# A minibinder at the strand edge of a DUF4288 protein

The binder covers an exposed β-strand edge on a DUF4288 domain-containing protein from Bacteroidota. This surface offers backbone groups for pairing, a patch of aromatic and leucine side chains, and several acidic residues alongside. The 90-residue minibinder meets it with its first strand and second helix. All structures and outcomes here are computed, and none has been measured.

Target sequence: MFQLNAHVLPSIDSSQFGKAKGAYAIIFINYADIDGAYALAKFYIEEDGWVIDEIEDEYLLFTSAEDVSDEYQQYYHEALETGYSMLFNCYEKDDLVD

Starting binder: SPPRRLFGGALRIRRQDDGRFRIRFDDPPPDLDEADYAAARAFLMEVPGVADVVVEADPAAGTVTVTVSVQDGVDVATVRSRIVRRILEQ

Predicted starting complex, target first:
């Protein structure tokens, strides 16, 4: 199981446009090849109405579900069943102020 | 036996490296020793296309980094895929 991390911005056609300034995305991909996993993650992110600012070059590899934190267990298991899952942590500019 | 003590956790891996492949462990088992590092090195040295393996602990950061050097003229992405597969198959 791969976990990819991305920073994304709402597409102009997204329901998030004018609400969220951006999001930090966590993408679980159940795939055998990391370069394929990056291509799949790009496709799924864009289909969900986001513009990619960056997909981080550093990724995680999990050898078992035991290594995944409790809060992400449902996303890991969804990716096992369906091939992928995504979590978007949205922010607004005022929410990021100290 | 496979080096489960080091490769049994979440592994941080960079997609791109300059002729090298790095694996970082941000929360390694606190009781890792020289035998564990030697087992990890031996495990990865068996992968075709690997030239060298260096295991480095950073006590200040609380991390362990495994750096894999690829043989001259061998594709880094090919060796990376072999390493990922070998880790997943343990």

At the start, binder L11 and I13 pair through their backbones with target L61 and Y59. Binder R12 and R24 form salt bridges with target E58, as do binder R15 and R80 with target D35. From the helix, V84, I87 and L88 gather around target L61.

Every mutation is in the binder. Each design is built on, and compared with, the best one so far, called the reference.

## R12I and I13Y

The R12I, I13Y variant is predicted to be less able to bind the target. In the reference, R12 pairs with target E58, and I13 lies against target Y59 and L61. The mutations remove a charge and add bulk, but the variant cannot be placed reliably, and their effects are not separated here.

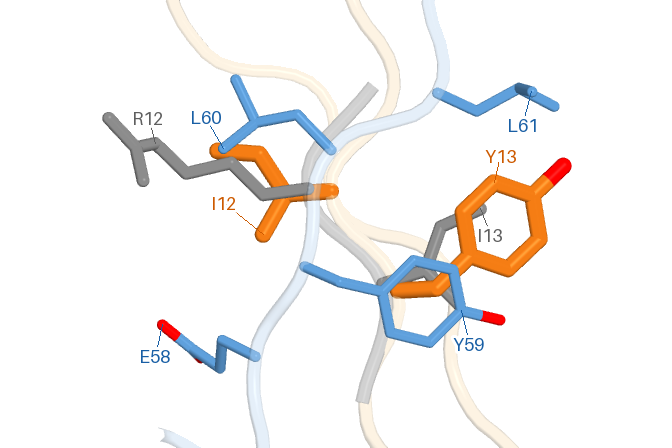
R12I and I13Y near target E58, Y59, L60 and L61, with old side chains in gray, new ones in orange and target residues in blue. Throughout, dashed lines are the polar contacts of just the one model drawn; the text follows the consensus of the predictions, so the two can differ.

## I13W

Against the reference, I13W is predicted to make a poorer binder. Tryptophan keeps the backbone hydrogen bond to target Y59 and still touches Y59 and L61. The contacts alone do not explain the loss, though a broad indole may fit less comfortably than isoleucine.

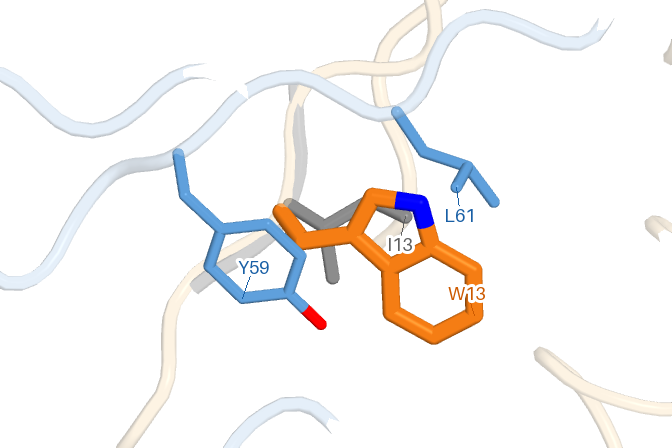
I13W beside target Y59 and L61.

## A10M and R14H

With A10M and R14H, modelled binding worsens. A10 touches target F62, and methionine reaches L60 as well. Histidine, like R14, only grazes target D57, E58 and Y59. Binder G9 gains a backbone hydrogen bond to target T63, so added contacts evidently need not help. Neither mutation can be blamed alone.

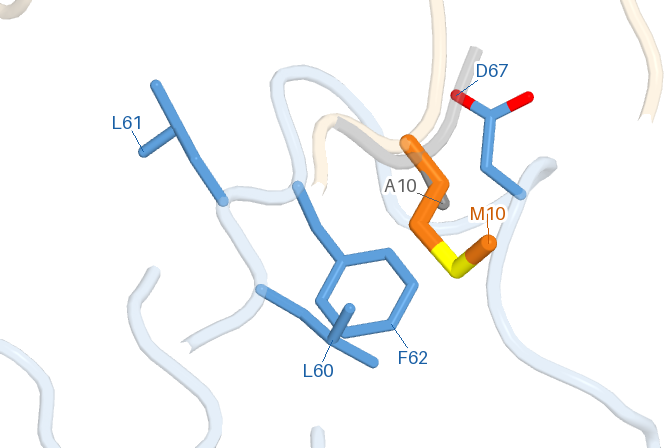
A10M with target L60, L61, F62 and D67.

## I13Y

The I13Y complex is expected to hold together far less tightly than the reference. Isoleucine rests on target Y59 and L61, whereas the tyrosine variant has no dependable placement. Taken with I13W, this suggests that the site suits a compact aliphatic side chain better than an aromatic ring.

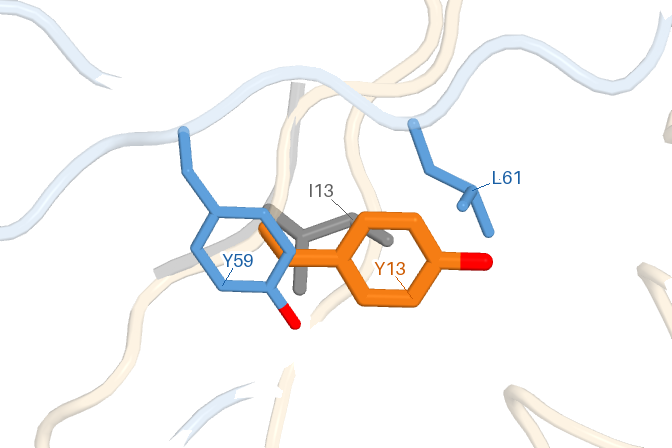
I13Y beside target Y59 and L61.

## L11K and R15K

Together, L11K and R15K are predicted to reduce the binder's ability to bind. L11 normally lies against target L61, while R15 bridges to target D35 and touches Y38 and Y59. The new contacts are uncertain. A charge beside a nonpolar patch could be costly, as could lysine's shorter reach at position 15.

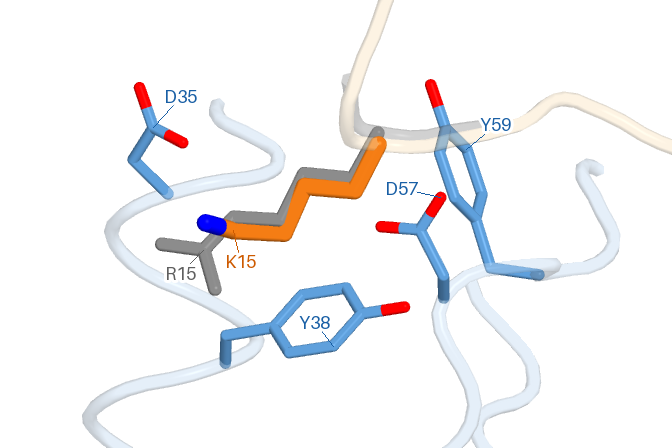
R15K with target D35, Y38, D57 and Y59.

## R12L

Compared with the reference, R12L gives a poorer binder in the prediction. Arginine both contacts target L60 and pairs with target E58. The variant's position is unresolved, but leucine cannot form a salt bridge, which plausibly accounts for the loss.

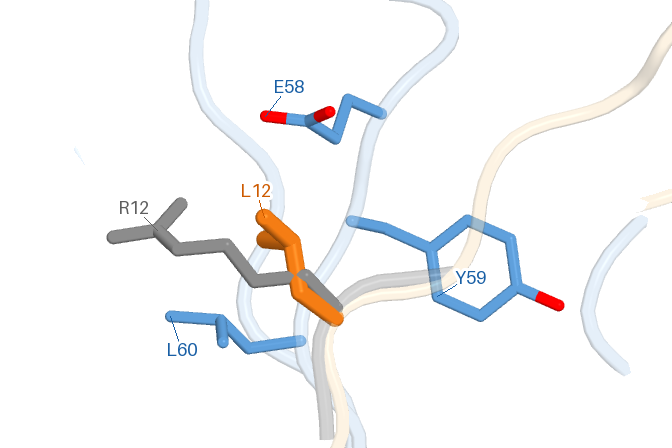
R12L with target E58, Y59 and L60.

## R15Y and S81K

The computed verdict on R15Y with S81K is weaker binding. Tyrosine removes the charge that pairs with target D35, and lysine replaces a serine that only skims target D33. No trustworthy arrangement emerges, so the cost cannot be apportioned.

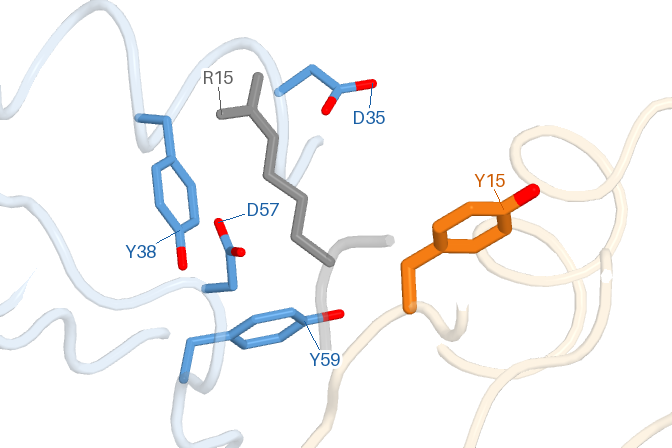
R15Y, with the variant laid onto the earlier design's pose, near target D35, Y38, D57 and Y59.

## R14L

The R14L variant is modelled as binding less tightly than the reference. R14 makes only glancing contact with target D57, E58 and Y59, and the variant's contacts are unclear. Its charge may complement this acidic stretch even without a steady salt bridge.

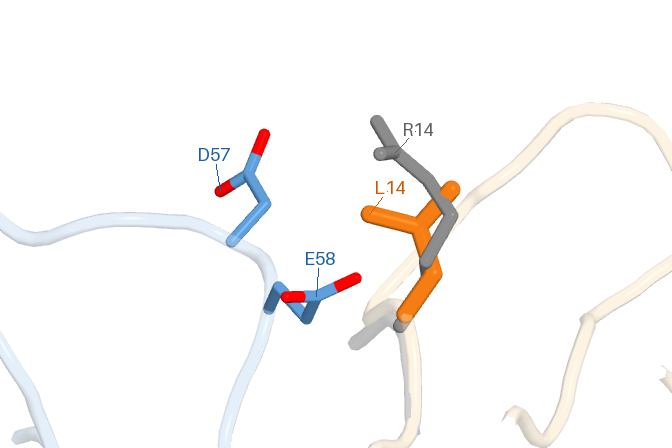
R14L near target D57 and E58.

## A10G and R12L

A10G with R12L is expected to leave the binder less able to engage the target. Glycine removes the methyl group beside target F62, and leucine forfeits the bridge to target E58. The complex is not reliably defined. Since R12L is unfavorable alone, glycine's part remains unknown.

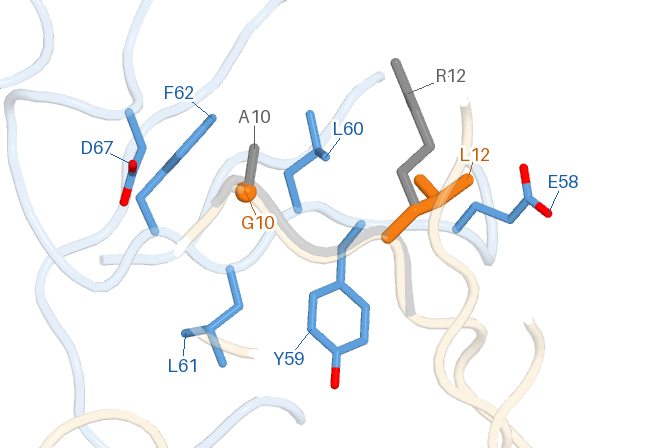
A10G and R12L with target E58, Y59, L60, L61, F62 and D67.

## F25L

Against the reference, still the starting design, F25L is predicted to make a better binder. Neither residue at this second-strand position keeps contact with the target, so the gain may be indirect, perhaps through the binder's own packing. F25L is carried forward.

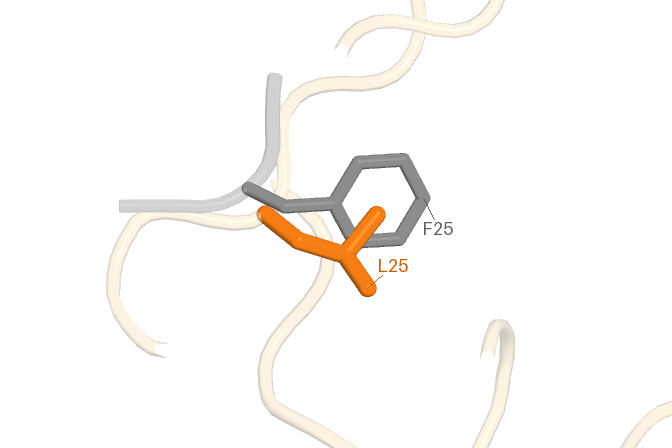
F25L, with no target residue close enough to be drawn.

## Q90S

Predicted binding holds about steady with Q90S. The terminal glutamine brushes target T63, and serine makes no lasting contact. That touch appears dispensable, and the reference keeps Q90.

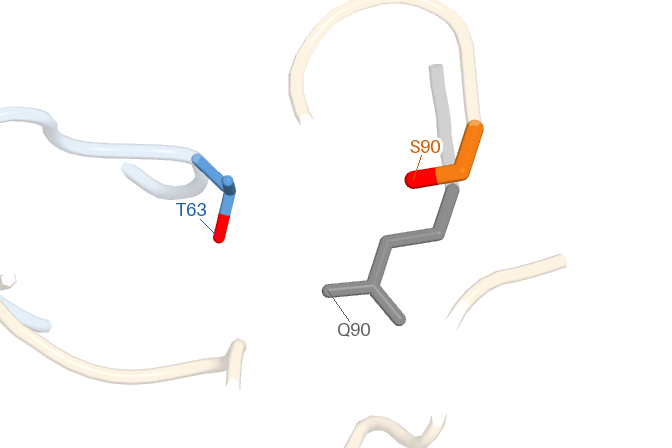
Q90S near target T63.

## G9A

The G9A complex is computed to be about as tight as the reference. Both residues sit in a loop at the fringe of target L61 and D67. Binder R15 and Q16 gain backbone hydrogen bonds to target D57 without clear benefit, and G9 stays.

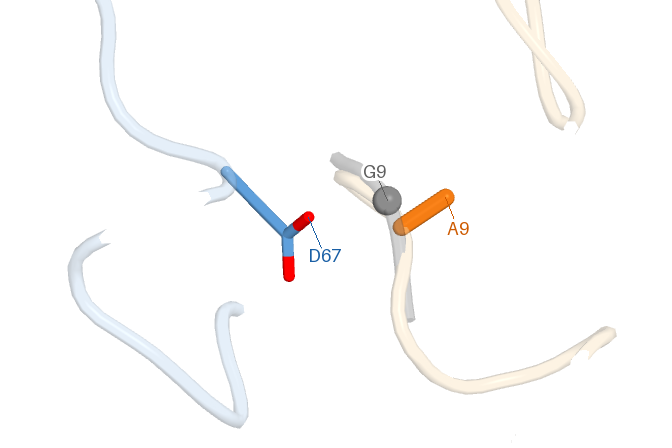
G9A near target D67.

## R15F

The R15F variant is predicted to be far less able to bind. Arginine engages target D35, Y38, D57 and Y59, while phenylalanine holds none of them. A nonpolar ring seems poorly suited to this partly acidic end of the site.

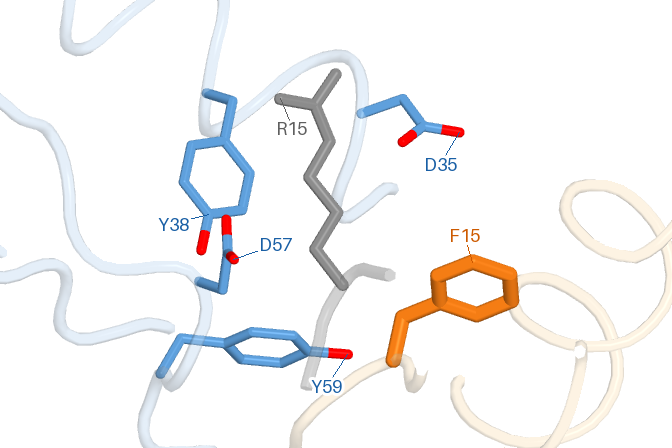
R15F with target D35, Y38, D57 and Y59.

## R15W

Relative to the reference, R15W is expected to give a poorer binder. Tryptophan also loses arginine's contacts and, as with R15F, binder F7 loses its backbone hydrogen bond to target T63. The larger ring costs less than phenylalanine, so size alone is an unlikely explanation.

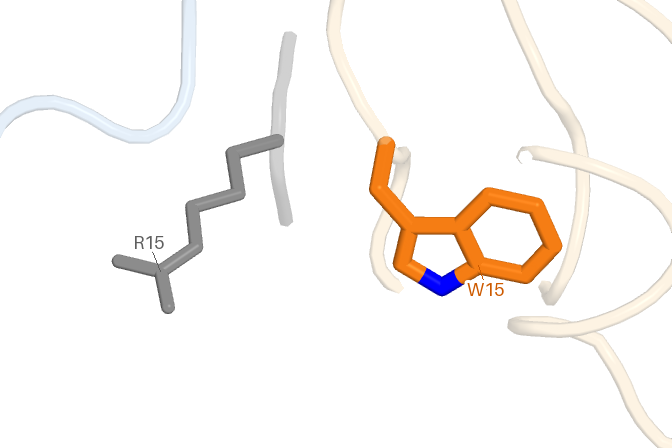
R15W, with the old binder laid onto the new pose and no target residue close enough to be drawn.

## V84S

With V84S, modelled binding improves greatly. Valine, on the second helix, touches target F2 and L61. Serine keeps the F2 contact and forms a hydrogen bond to target Y59. Binder R80 now reaches target D57 and Y59, while binder R15 gives up target D35 and Y38 and gains a backbone hydrogen bond to D57.

A small hydroxyl side chain may both satisfy the tyrosine and let the helix settle more favorably. V84S joins F25L in the reference.

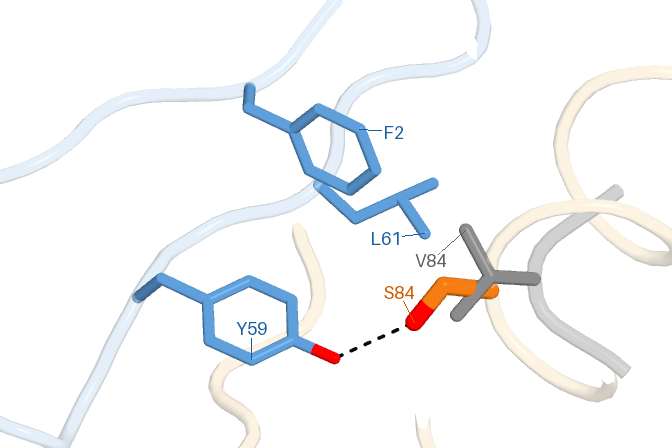
V84S with target F2, Y59 and L61.

## R80K

The R80K variant is predicted to bind about as tightly as the reference. Lysine preserves the salt bridge to target D57 and the contact with Y59, suggesting that either long, positive side chain serves. R80 is retained.

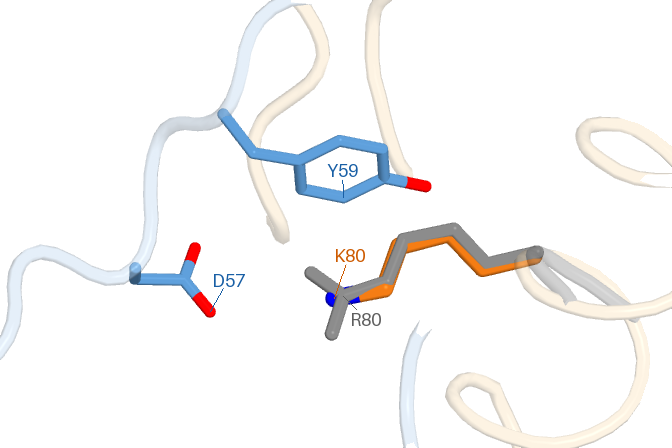
R80K beside target D57 and Y59.

## R4V and Q16L

R4V with Q16L is expected to leave the binder better able to bind. Position 4 lies in a loop and position 16 in the first strand, and neither has a persistent target contact before or after. The interface does not explain the gain, which belongs to the pair. Both are carried forward.

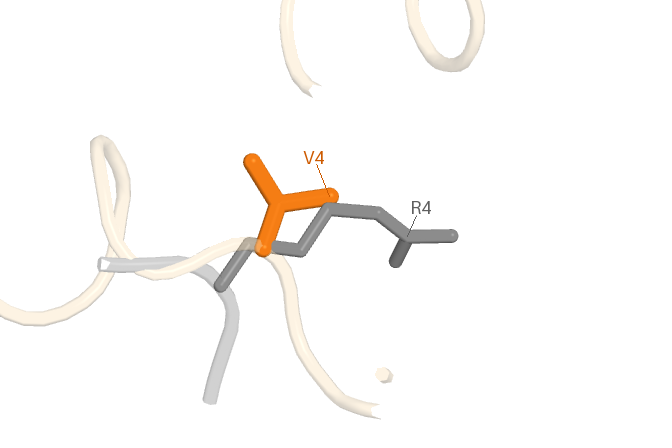
R4V, with no target residue close enough to be drawn.

## S81M

Against the reference, S81M leaves predicted binding essentially unchanged. Serine's hydrogen bond to target D33 gives way to methionine's packing against D33 and I34. Binder R85 leaves target A32 and forms a salt bridge with D33. These exchanges may roughly cancel, and S81 stays.

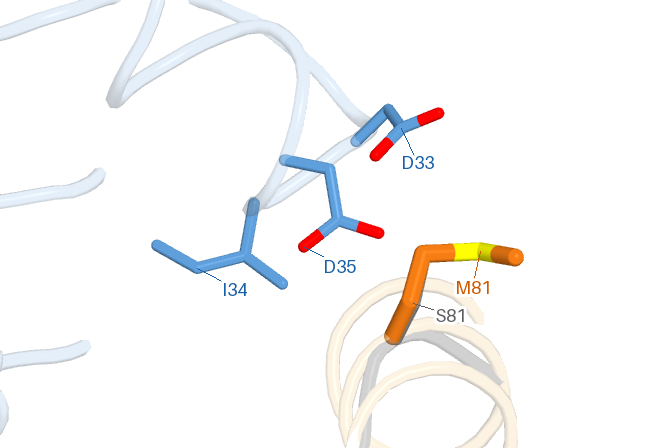
S81M with target D33, I34 and D35.

## S84Y

The computed verdict on S84Y is much weaker binding. Tyrosine keeps the contact with target F2 and a hydrogen bond to Y59, and adds packing against I34, Y59 and L61. However, binder R80 loses target D57 and Y59, and binder R15 loses its bond to D57. The ring probably disrupts the arrangement that serine permits, and the mutation is not kept.

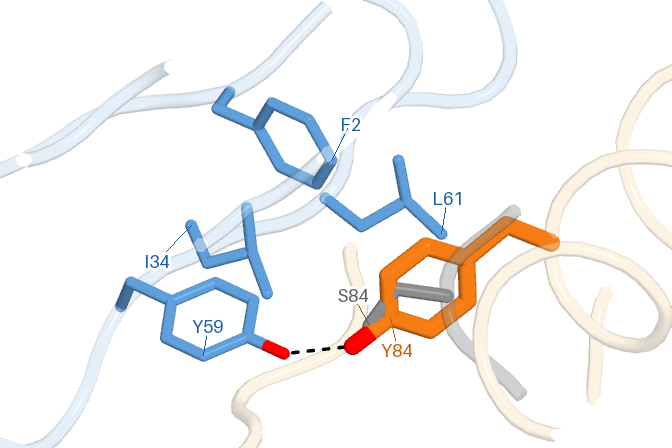
S84Y with target F2, I34, Y59 and L61.

## R4V, Q16L, F25L and V84S together

The best design carries these four mutations and is predicted to bind far better than the start, with a confidently modelled interface.

Final binder: SPPVRLFGGALRIRRLDDGRFRIRLDDPPPDLDEADYAAARAFLMEVPGVADVVVEADPAAGTVTVTVSVQDGVDVATVRSRISRRILEQ

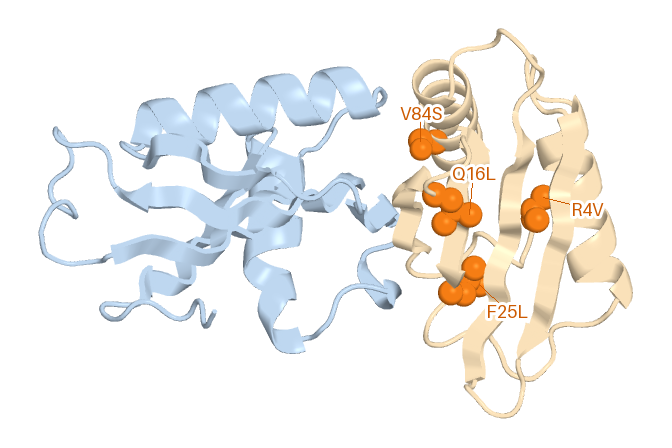
The whole final complex, with the target in pale blue, the binder in pale orange and side chains that differ from the start as orange spheres.

## What this target wants

The predictions favor a binder strand paired with target Y59 and L61, carrying aliphatic side chains at L11 and I13. Arginines at binder positions 12, 14 and 15 suit the acidic stretch at target D57 and E58, with R12 supplying a salt bridge.

On the binder helix, they favor a small hydrogen-bonding residue at 84 facing target Y59, and arginine or lysine at 80 facing target D57. Nonpolar I87 and L88 cover target L61, although neither is varied here. Binder positions 9, 81 and 90 tolerate the replacements tried, while F25L and the R4V, Q16L pair help without steady target contact.

The changes to avoid, by these predictions, are aromatic rings at binder positions 13, 15 and 84, and leucine in place of R12 or R14. Extra contact at one position can cost the interactions around it.